# Substitutions in a minibinder against a bacterial cold-shock domain protein

The target was a bacterial protein containing a cold-shock domain (CSD).

Target sequence: MAQGTVKFFLAKKGFGFIQPDDGSEDVFVHYAEIKDDGSTNKFKMLYEGDRVEYTPASSGKGTQAKDVVKLSSGEARSE

Starting binder sequence: SEEYYDRLVEKFLRAVREKMGIDTSKTERKYREAKSPRRREEIVERFGFRYLYAIFGGGLVKSEEELAEKLGFSEREIDLLLEYFIRLYLRDQ

Here is the predicted structure of the unmutated complex.
């Protein structure tokens, strides 16, 4: 498991990037990898500054985030 | 169609270089010289999101609408382009 901070997320297209805490290359995230934790709040969406935990998966296209869980909301007022 | 997306990608790479100062010239050459649709798709898969990361992650624009305006694209062109990049990137995932 790795942790990082969401650098940006384009909600209309459902993708963004996570900046890893260890300073490694930023990691792609697609909305389909965001886990539903049963909460009624906005944990299913990511916003710039959100803290997340994820499983990094390497491929020939770069590193992607799997099983993404929001740890805390960083930008609940972003509009 | 395949030809539509080829032109759209070429237009995008050129516009990003000319309007945003990101050096896409090597990728433009590889894309133009690719001998098959599969090779062109592989190029998009490898480099498409690197440019999107530089653009959005670098704060050059904050939205798809702003990207369209900056590049001189219609919002429909940007919408189709981004969906194409995402579809190819997630293919085989």
């Amino acid at each position: 498991m790795a942790q990082g901070t969401v650098k940006f997320f384009l909600a209309k297209k459902g993708f963004g990037f996570i900046q890893p805490d260890d300073g490694s290359e930023d990691v792609f995230v697609h909305y389909a990898e965001i886990k539903d934790d049963g909460s009624t709040n906005k944990f299913k969406m990511l916003y710039e500054g959100d803290r997340v935990e994820y499983t990094p998966a390497s491929s020939g296209k770069g590193t992607q985030a799997k099983d993404v869980v929001k740890l805390s909301s960083g930008e609940a007022r972003s509009e | 169609s395949e030809e539509y997306y080829d032109r759209l990608v070429e237009k995008f790479l050129r516009a990003v270089r000319e309007k945003m100062g990101i050096d896409t010239s090597k990728t433009e050459r590889k894309y133009r010289e690719a001998k098959s649709p599969r090779r062109r798709e592989e190029i998009v898969e490898r480099f498409g999101f690197r440019y999107l990361y530089a653009i959005f992650g670098g704060g050059l624009v904050k939205s798809e609408e702003e990207l369209a305006e900056k590049l001189g694209f219609s919002e429909r062109e940007i919408d189709l382009l981004l969906e194409y990049f995402i579809r190819l990137y997630l293919r085989d995932q």

All structures and effects described here were predicted by computation, and none was measured by experiment.

## The aromatic face and the lysines beside it

The first candidate carried F56E in helix 3 of the binder, where the phenylalanine lay against target F8 and L10. F56E appeared detrimental to predicted binding, so the starting design remained the parent sequence, the best so far and the basis for the next candidate. The binder could no longer be placed reliably on the target. A charged carboxylate was probably a poor partner for two nonpolar side chains.

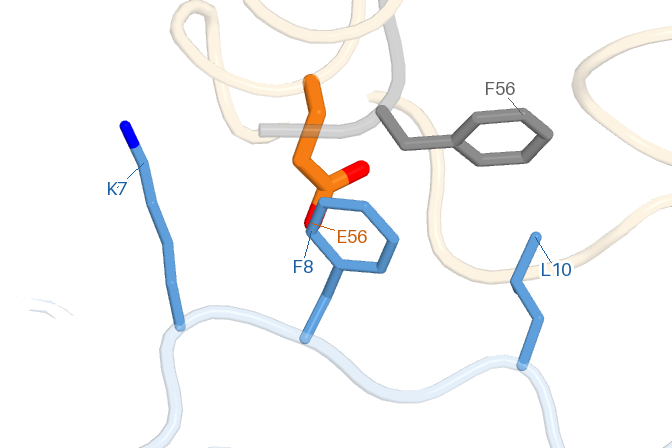
F56E near target K7, F8 and L10, with the old side chain in gray, the new one in orange and the target's residues in blue. These views use one predicted model apiece and draw its polar contacts as dashes; the text goes by what most predictions agree on, which may be fewer bonds.

Next came E45A/L82N. Binder E45, in helix 3, rested against target K61, and L82, in helix 5, against target K13. When the pair went into the binder, predicted affinity fell, and it was not kept. The model gave no dependable arrangement of the complex. Each substitution may have withdrawn support from the hydrocarbon stem of a lysine, but their effects could not be separated.

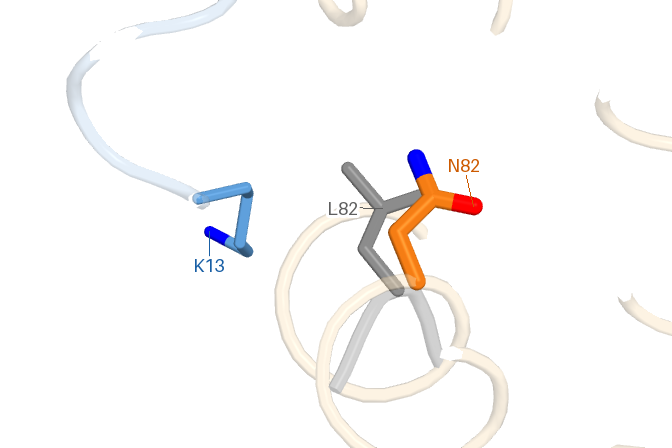
L82N beside target K13.

L82E changed only the leucine lying along target K13. The predictions suggested that it rendered the binder less potent than the parent sequence, and it was dropped. E82 still touched K13 but formed no salt bridge, and binder E64 lost its close packing with that lysine. Since binder E64 and D79 already paired with the charge of K13, position 82 was probably more useful as a nonpolar cover for its stem.

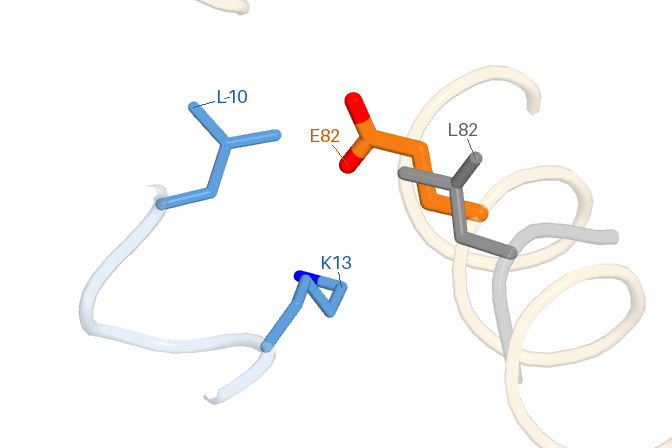
L82E with target L10 and K13.

F56M replaced the ring that met target F8 and L10. It left the modelled hold on the target about as it was, and the parent sequence stood. Methionine reached both of the same residues. Set beside F56E, this suggested that the site needed a sizeable nonpolar group, though not necessarily an aromatic one.

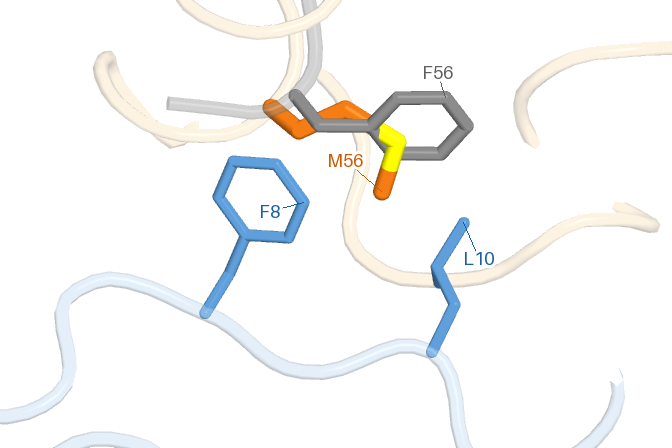
F56M with target F8 and L10.

F49Y/L52I altered two residues in helix 3. Binder F49 sat on target F15, F17 and F28, while L52 met F15. The pair appeared inconsequential for predicted binding and was not adopted. I52 kept its contact with F15, but Y49 only grazed F17. Meanwhile, binder E45 gained a salt bridge to target K61, and binder L90 reached target F28. These gains may have offset the poorer seating of the tyrosine.

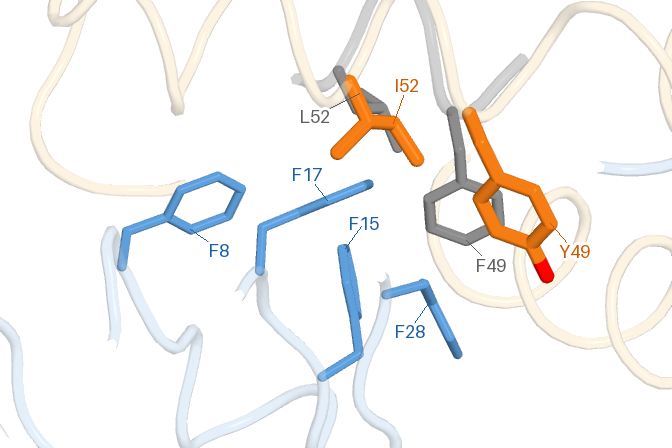
F49Y/L52I among target F8, F15, F17 and F28.

## Helix 5, helix 3 and the region around target K61

In L90I/Q93E, the old leucine of helix 5 touched target H30, and the terminal glutamine brushed target K61, Q64 and K66. With both substitutions in the binder, predicted affinity held, and the parent sequence was retained. I90 contacted F28 as well as H30, and E93 formed a salt bridge to K61. However, binder R91 now lay close to that same lysine, and repulsion between the positive charges may have cancelled any gain.

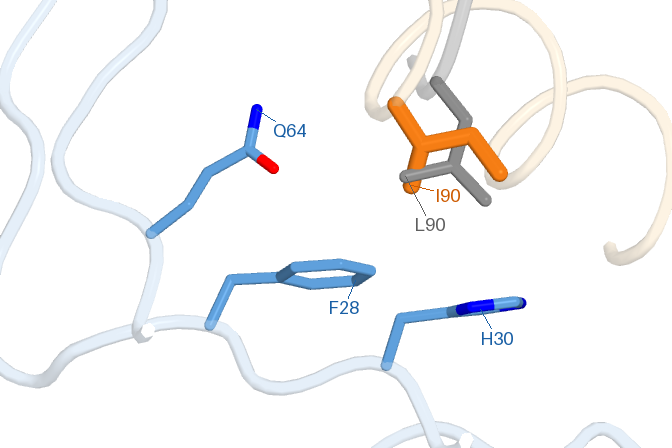
L90I with target F28, H30 and Q64.

G48A added a methyl group at a helix 3 position that had no lasting contact with the target. By prediction, it left the binder about as potent as the parent sequence, and it was not taken forward. A48 also stayed clear of the target. Alanine generally suits a helix better than glycine, but no benefit showed at the interface.

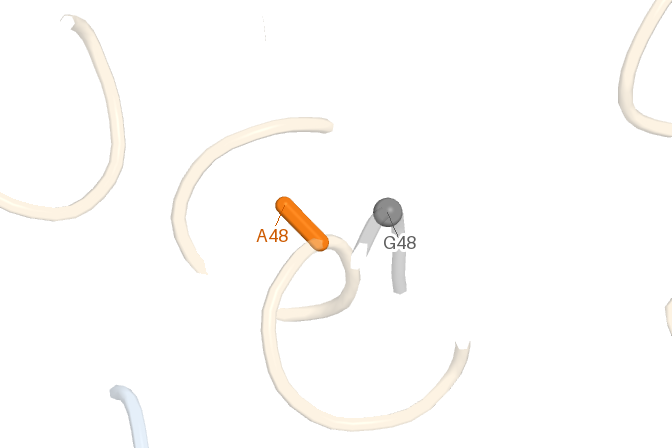
G48A, with no target residue near enough to be drawn.

The next candidate was E65W/Y89D. Binder E65, in helix 4, formed a salt bridge with target K12. Y89, in helix 5, lay against target F28, K61 and Q64 and made a backbone hydrogen bond to K61. The pair left the predicted hold far looser and was discarded. No trustworthy model of the complex emerged. Losing a charge pair and putting a short acid beside F28 were both plausible causes, and neither was tested alone.

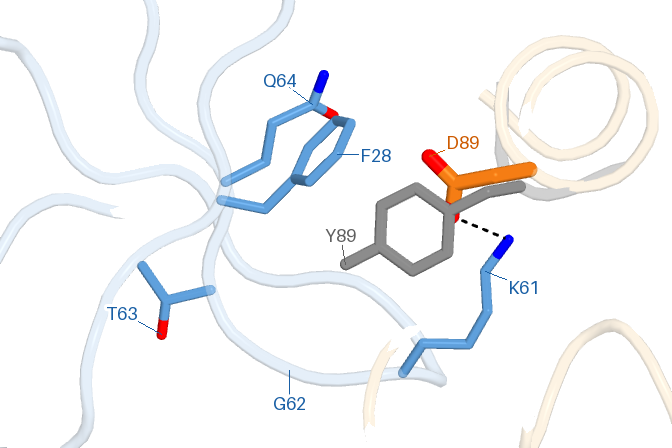
Y89D with target F28, K61, G62, T63 and Q64.

E45M/D79N removed two binder acids: E45, which leaned on target K61, and D79 of helix 5, which formed a salt bridge with target K13. The combination appeared detrimental to computed binding and was set aside. M45 still touched K61, while N79 made a neutral hydrogen bond to K13. The backbone hydrogen bond from binder L88 to K61 disappeared. Less negative charge facing these lysines may have explained the decline.

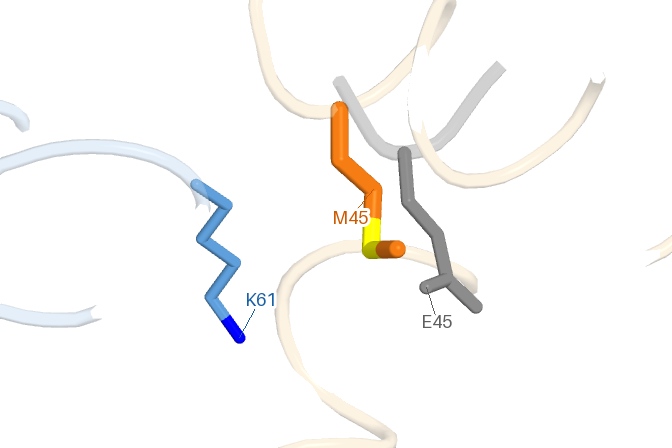
E45M beside target K61.

## Side chains facing target F15, K13 and H30

L52M/L82A exchanged the binder leucines that touched target F15 and K13, respectively. When these substitutions were introduced, predicted affinity dropped, and the parent sequence stayed. Both new residues kept the same partners, so the contacts alone did not explain the result. Alanine would cover less of the lysine stem, which fitted the other losses seen on replacing L82, but M52 could also have contributed.

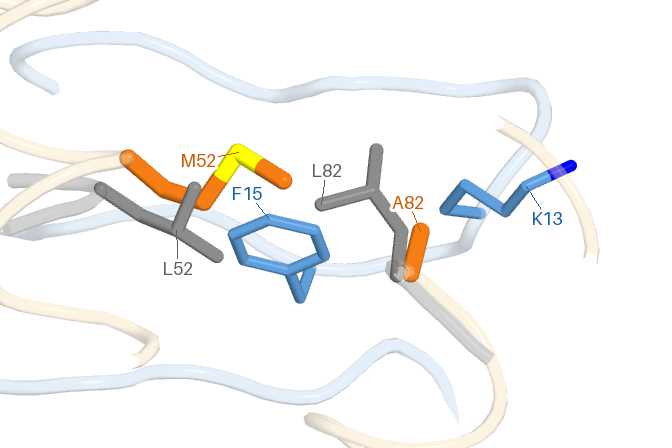
L52M/L82A with target K13 and F15.

L90E/Q93A changed the leucine against target H30 and the glutamine that lightly met target K61, Q64 and K66. The computed result pointed to a less potent binder, and the pair was not kept. E90 stayed against H30 and added a hydrogen bond to it, while A93 only skimmed K66. The new bond may not have repaid the cost of stripping water from a carboxylate.

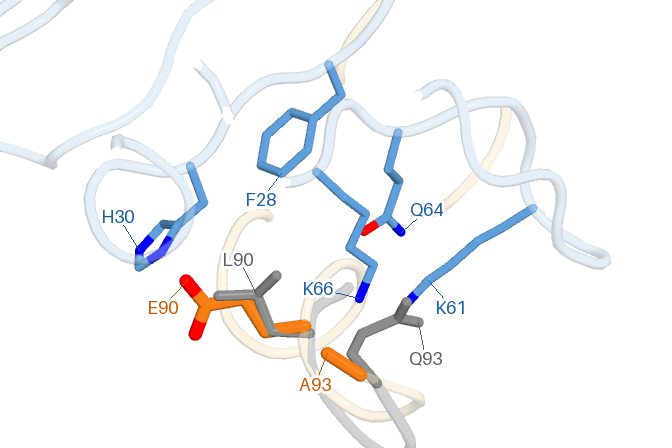
L90E/Q93A with target F28, H30, K61, Q64 and K66.

L52I/L90E again replaced the leucine at target H30, this time together with the one at target F15. It left the modelled hold looser than that of the parent sequence and was dropped. I52 still met F15, and E90 again touched and hydrogen-bonded to H30. Because L52I had been tolerated in an earlier pair and both candidates with L90E had declined, the glutamate was the likelier cause, though it was never isolated.

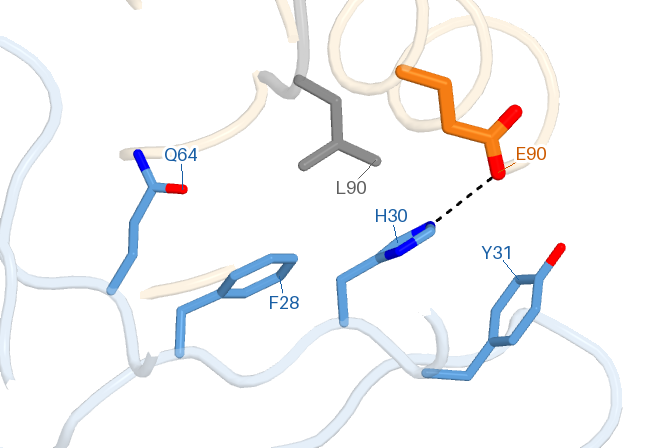
L90E with target F28, H30, Y31 and Q64.

## The strands around target F17 and F28

Y53N/Y89M replaced two binder tyrosines. Y53, in helix 3, lay against target K7, F17 and D26 and hydrogen-bonded to K7 and D26. Y89 touched target F28, K61 and Q64, with a backbone hydrogen bond to K61. The pair appeared beneficial to predicted binding, and this candidate became the parent sequence.

N53 preserved the hydrogen bonds and the packing with F17 and D26. M89 rested on F28, with a backbone hydrogen bond now to Q64. Binder F49 shifted from target F15 and F17 toward K61 and G62, and binder R46 reached K61, while binder L88 lost its backbone bond to that lysine. Smaller side chains may have let the helices settle more comfortably, but neither substitution could be credited alone.

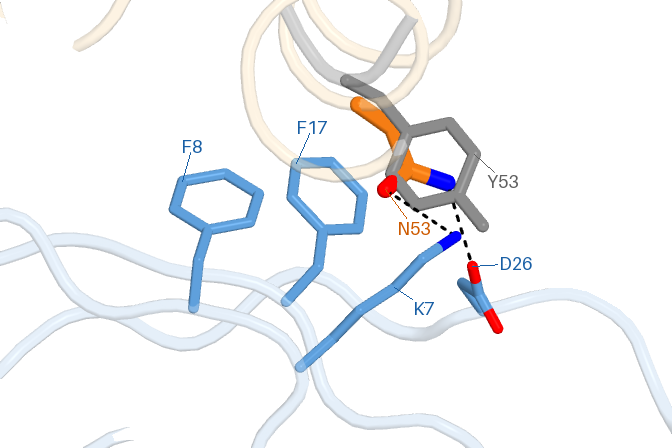
Y53N with target K7, F8, F17 and D26.

L52P/F56Q was made on this new parent sequence, in which binder L52 touched target F15 and F56 touched target F8, L10 and F15. With the pair in place, predicted affinity fell, and it was not carried forward. P52 met F17 instead, Q56 kept only F8 and L10, and binder R46 lost K61. Proline probably strained helix 3, and a polar amide may have suited the nonpolar patch poorly.

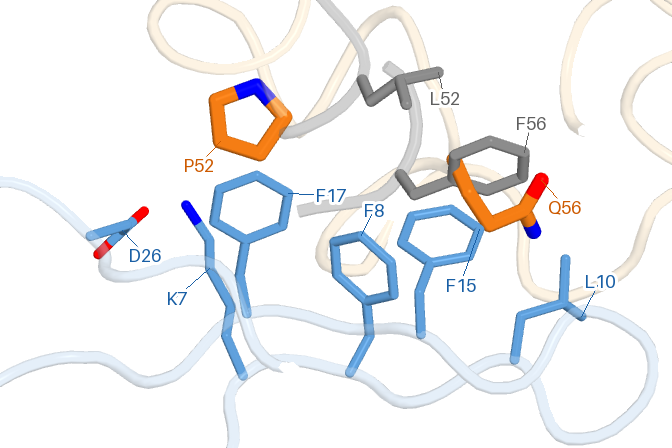
L52P/F56Q with target K7, F8, L10, F15, F17 and D26.

## The rim of the interface

R46Y replaced the helix 3 arginine that lay against target K61. The binder was predicted to be about as potent as the parent sequence, which was retained. Y46 made only glancing contact with K61, but binder E42 took up that lysine, binder R50 formed a salt bridge with target E25, and binder Q93 met target Q64. The rim seemed able to trade contacts with little net effect.

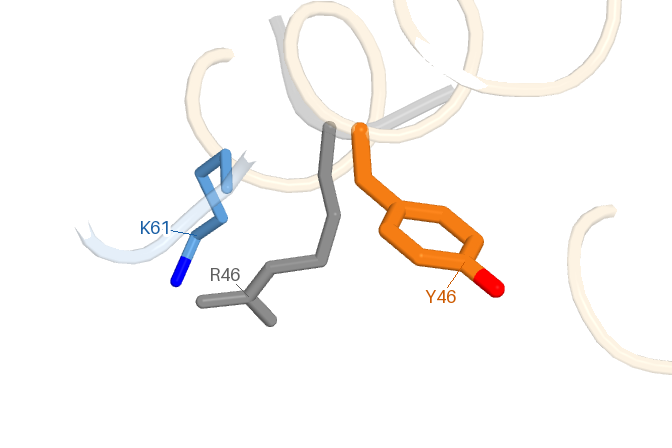
R46Y beside target K61.

E83L removed a helix 5 glutamate that both touched target K13 and formed a salt bridge with it. It left the computed hold essentially unchanged and was not adopted. L83 kept the contact without the charge pairing. With other binder acids nearby, this particular salt bridge was probably dispensable.

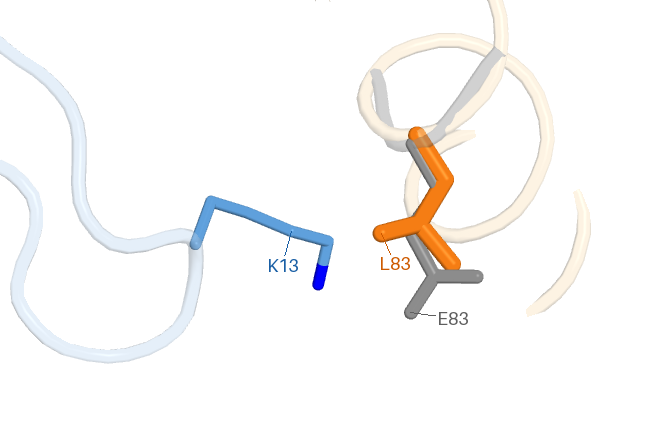
E83L beside target K13.

G57Q/L90Y enlarged a helix 3 glycine that scarcely reached target K7 and F8, and the leucine that now lay on target F28 and H30. The pair appeared inconsequential for predicted binding, so the parent sequence stood. Q57 hydrogen-bonded to K7. Y90 left F28, touched target H30, A32 and E33, and hydrogen-bonded to E33. However, binder N53 lost its bond to K7 and its packing with D26, and binder F49 lost target Q64. Gains and losses may simply have balanced.

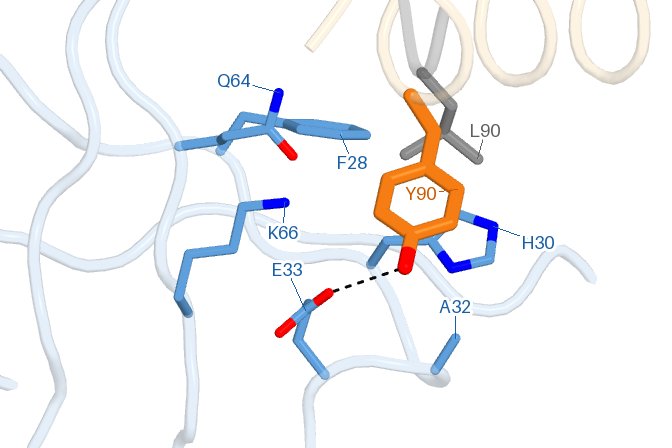
L90Y with target F28, H30, A32, E33, Q64 and K66.

## The phenylalanine cluster and the lysine loops

F49M changed the binder ring that, in this parent sequence, lay against target F28, K61, G62 and Q64. When methionine was put there, predicted affinity rose, and the candidate became the parent sequence.

M49 sat on target F15, F17 and F28, the cluster that F49 had occupied at the start. Binder L88 and M89 regained backbone hydrogen bonds to target K61, and M89 also lay against it. Binder R46, N53 and F56 gave up packing with target K61, D26 and F15, respectively. The flexible thioether probably fitted among the target's rings better than a rigid ring did, leaving room for helix 5 to meet the K61 loop.

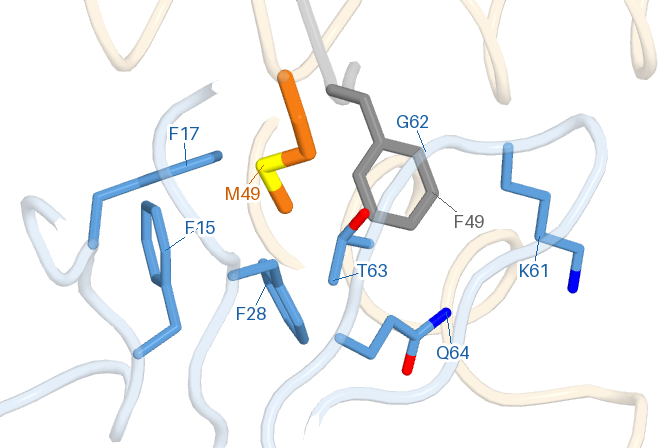
F49M with target F15, F17, F28, K61, G62, T63 and Q64.

E83D/R91A altered two residues in helix 5. Binder E83 touched target K13 and paired with its charge, while R91 was only marginally in contact with target K61. The predictions left the binder about as potent as the parent sequence, and the pair was not kept. D83 retained the salt bridge without the packing, and A91 made a backbone hydrogen bond to K61. Such a bond needs no particular side chain, which may be why the arginine was expendable.

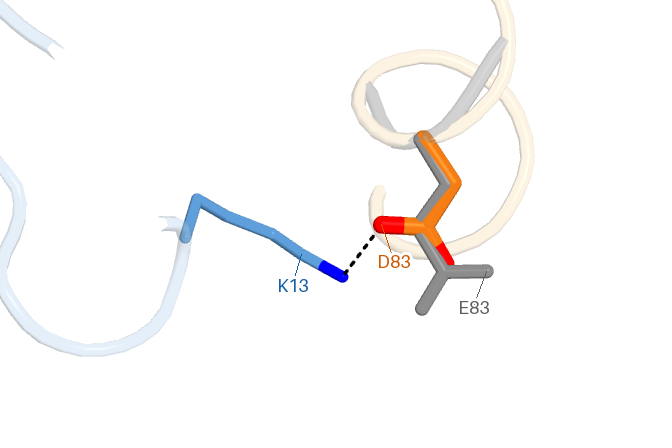
E83D beside target K13.

## What this target wants from a binder

The best design carried F49M/Y53N/Y89M. It was predicted to bind far better than the starting design, and its interface was modelled with confidence.

Final binder sequence: SEEYYDRLVEKFLRAVREKMGIDTSKTERKYREAKSPRRREEIVERFGMRYLNAIFGGGLVKSEEELAEKLGFSEREIDLLLEYFIRLMLRDQ

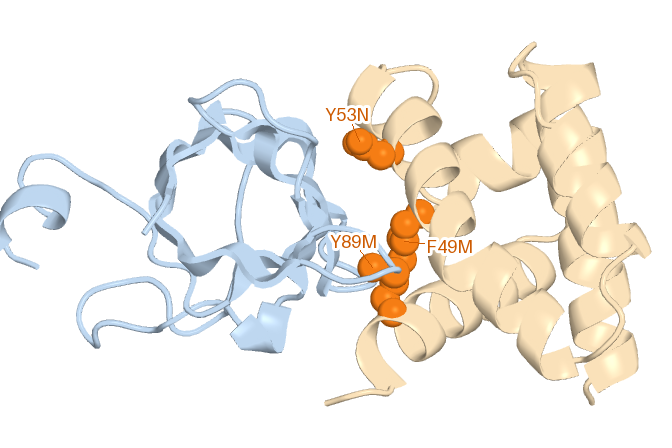
The whole final complex, with the target in pale blue, the binder in pale orange and the side chains that differ from the start as orange spheres.

The predictions favored nonpolar cover for the target's exposed aromatic face. Binder M49 fitted target F15, F17 and F28, and it was the only substitution to give a gain on its own. Binder L52 and I86 added contact with F15, and position 56 accepted phenylalanine or methionine against target F8 and L10. Asparagine at 53 and methionine at 89 were favored as a pair, with N53 touching target F17 and hydrogen-bonding to D26, and M89 lying on target F28, K61 and Q64.

Around that face, the predictions favored meeting both the stems and the charges of the target's lysines. Binder L82 and I86 covered K13 while E64, D79 and E83 paired with it, although position 83 also accepted leucine. Binder E65 paired with target K12. Target K61 was held by the side chain of binder E45 and the backbone at binder positions 88 and 89. Against target H30, position 90 tolerated leucine, isoleucine or tyrosine.

The predictions argued against glutamate at binder positions 56 and 82. With less certainty, because these substitutions came in pairs, they also disfavored acids at 89 and 90, proline at 52, glutamine at 56, small residues at 82 and removal of the acids at 45, 65 and 79. Extra polar contacts at the rim brought no predicted gain, whereas a better fit over the aromatic face did.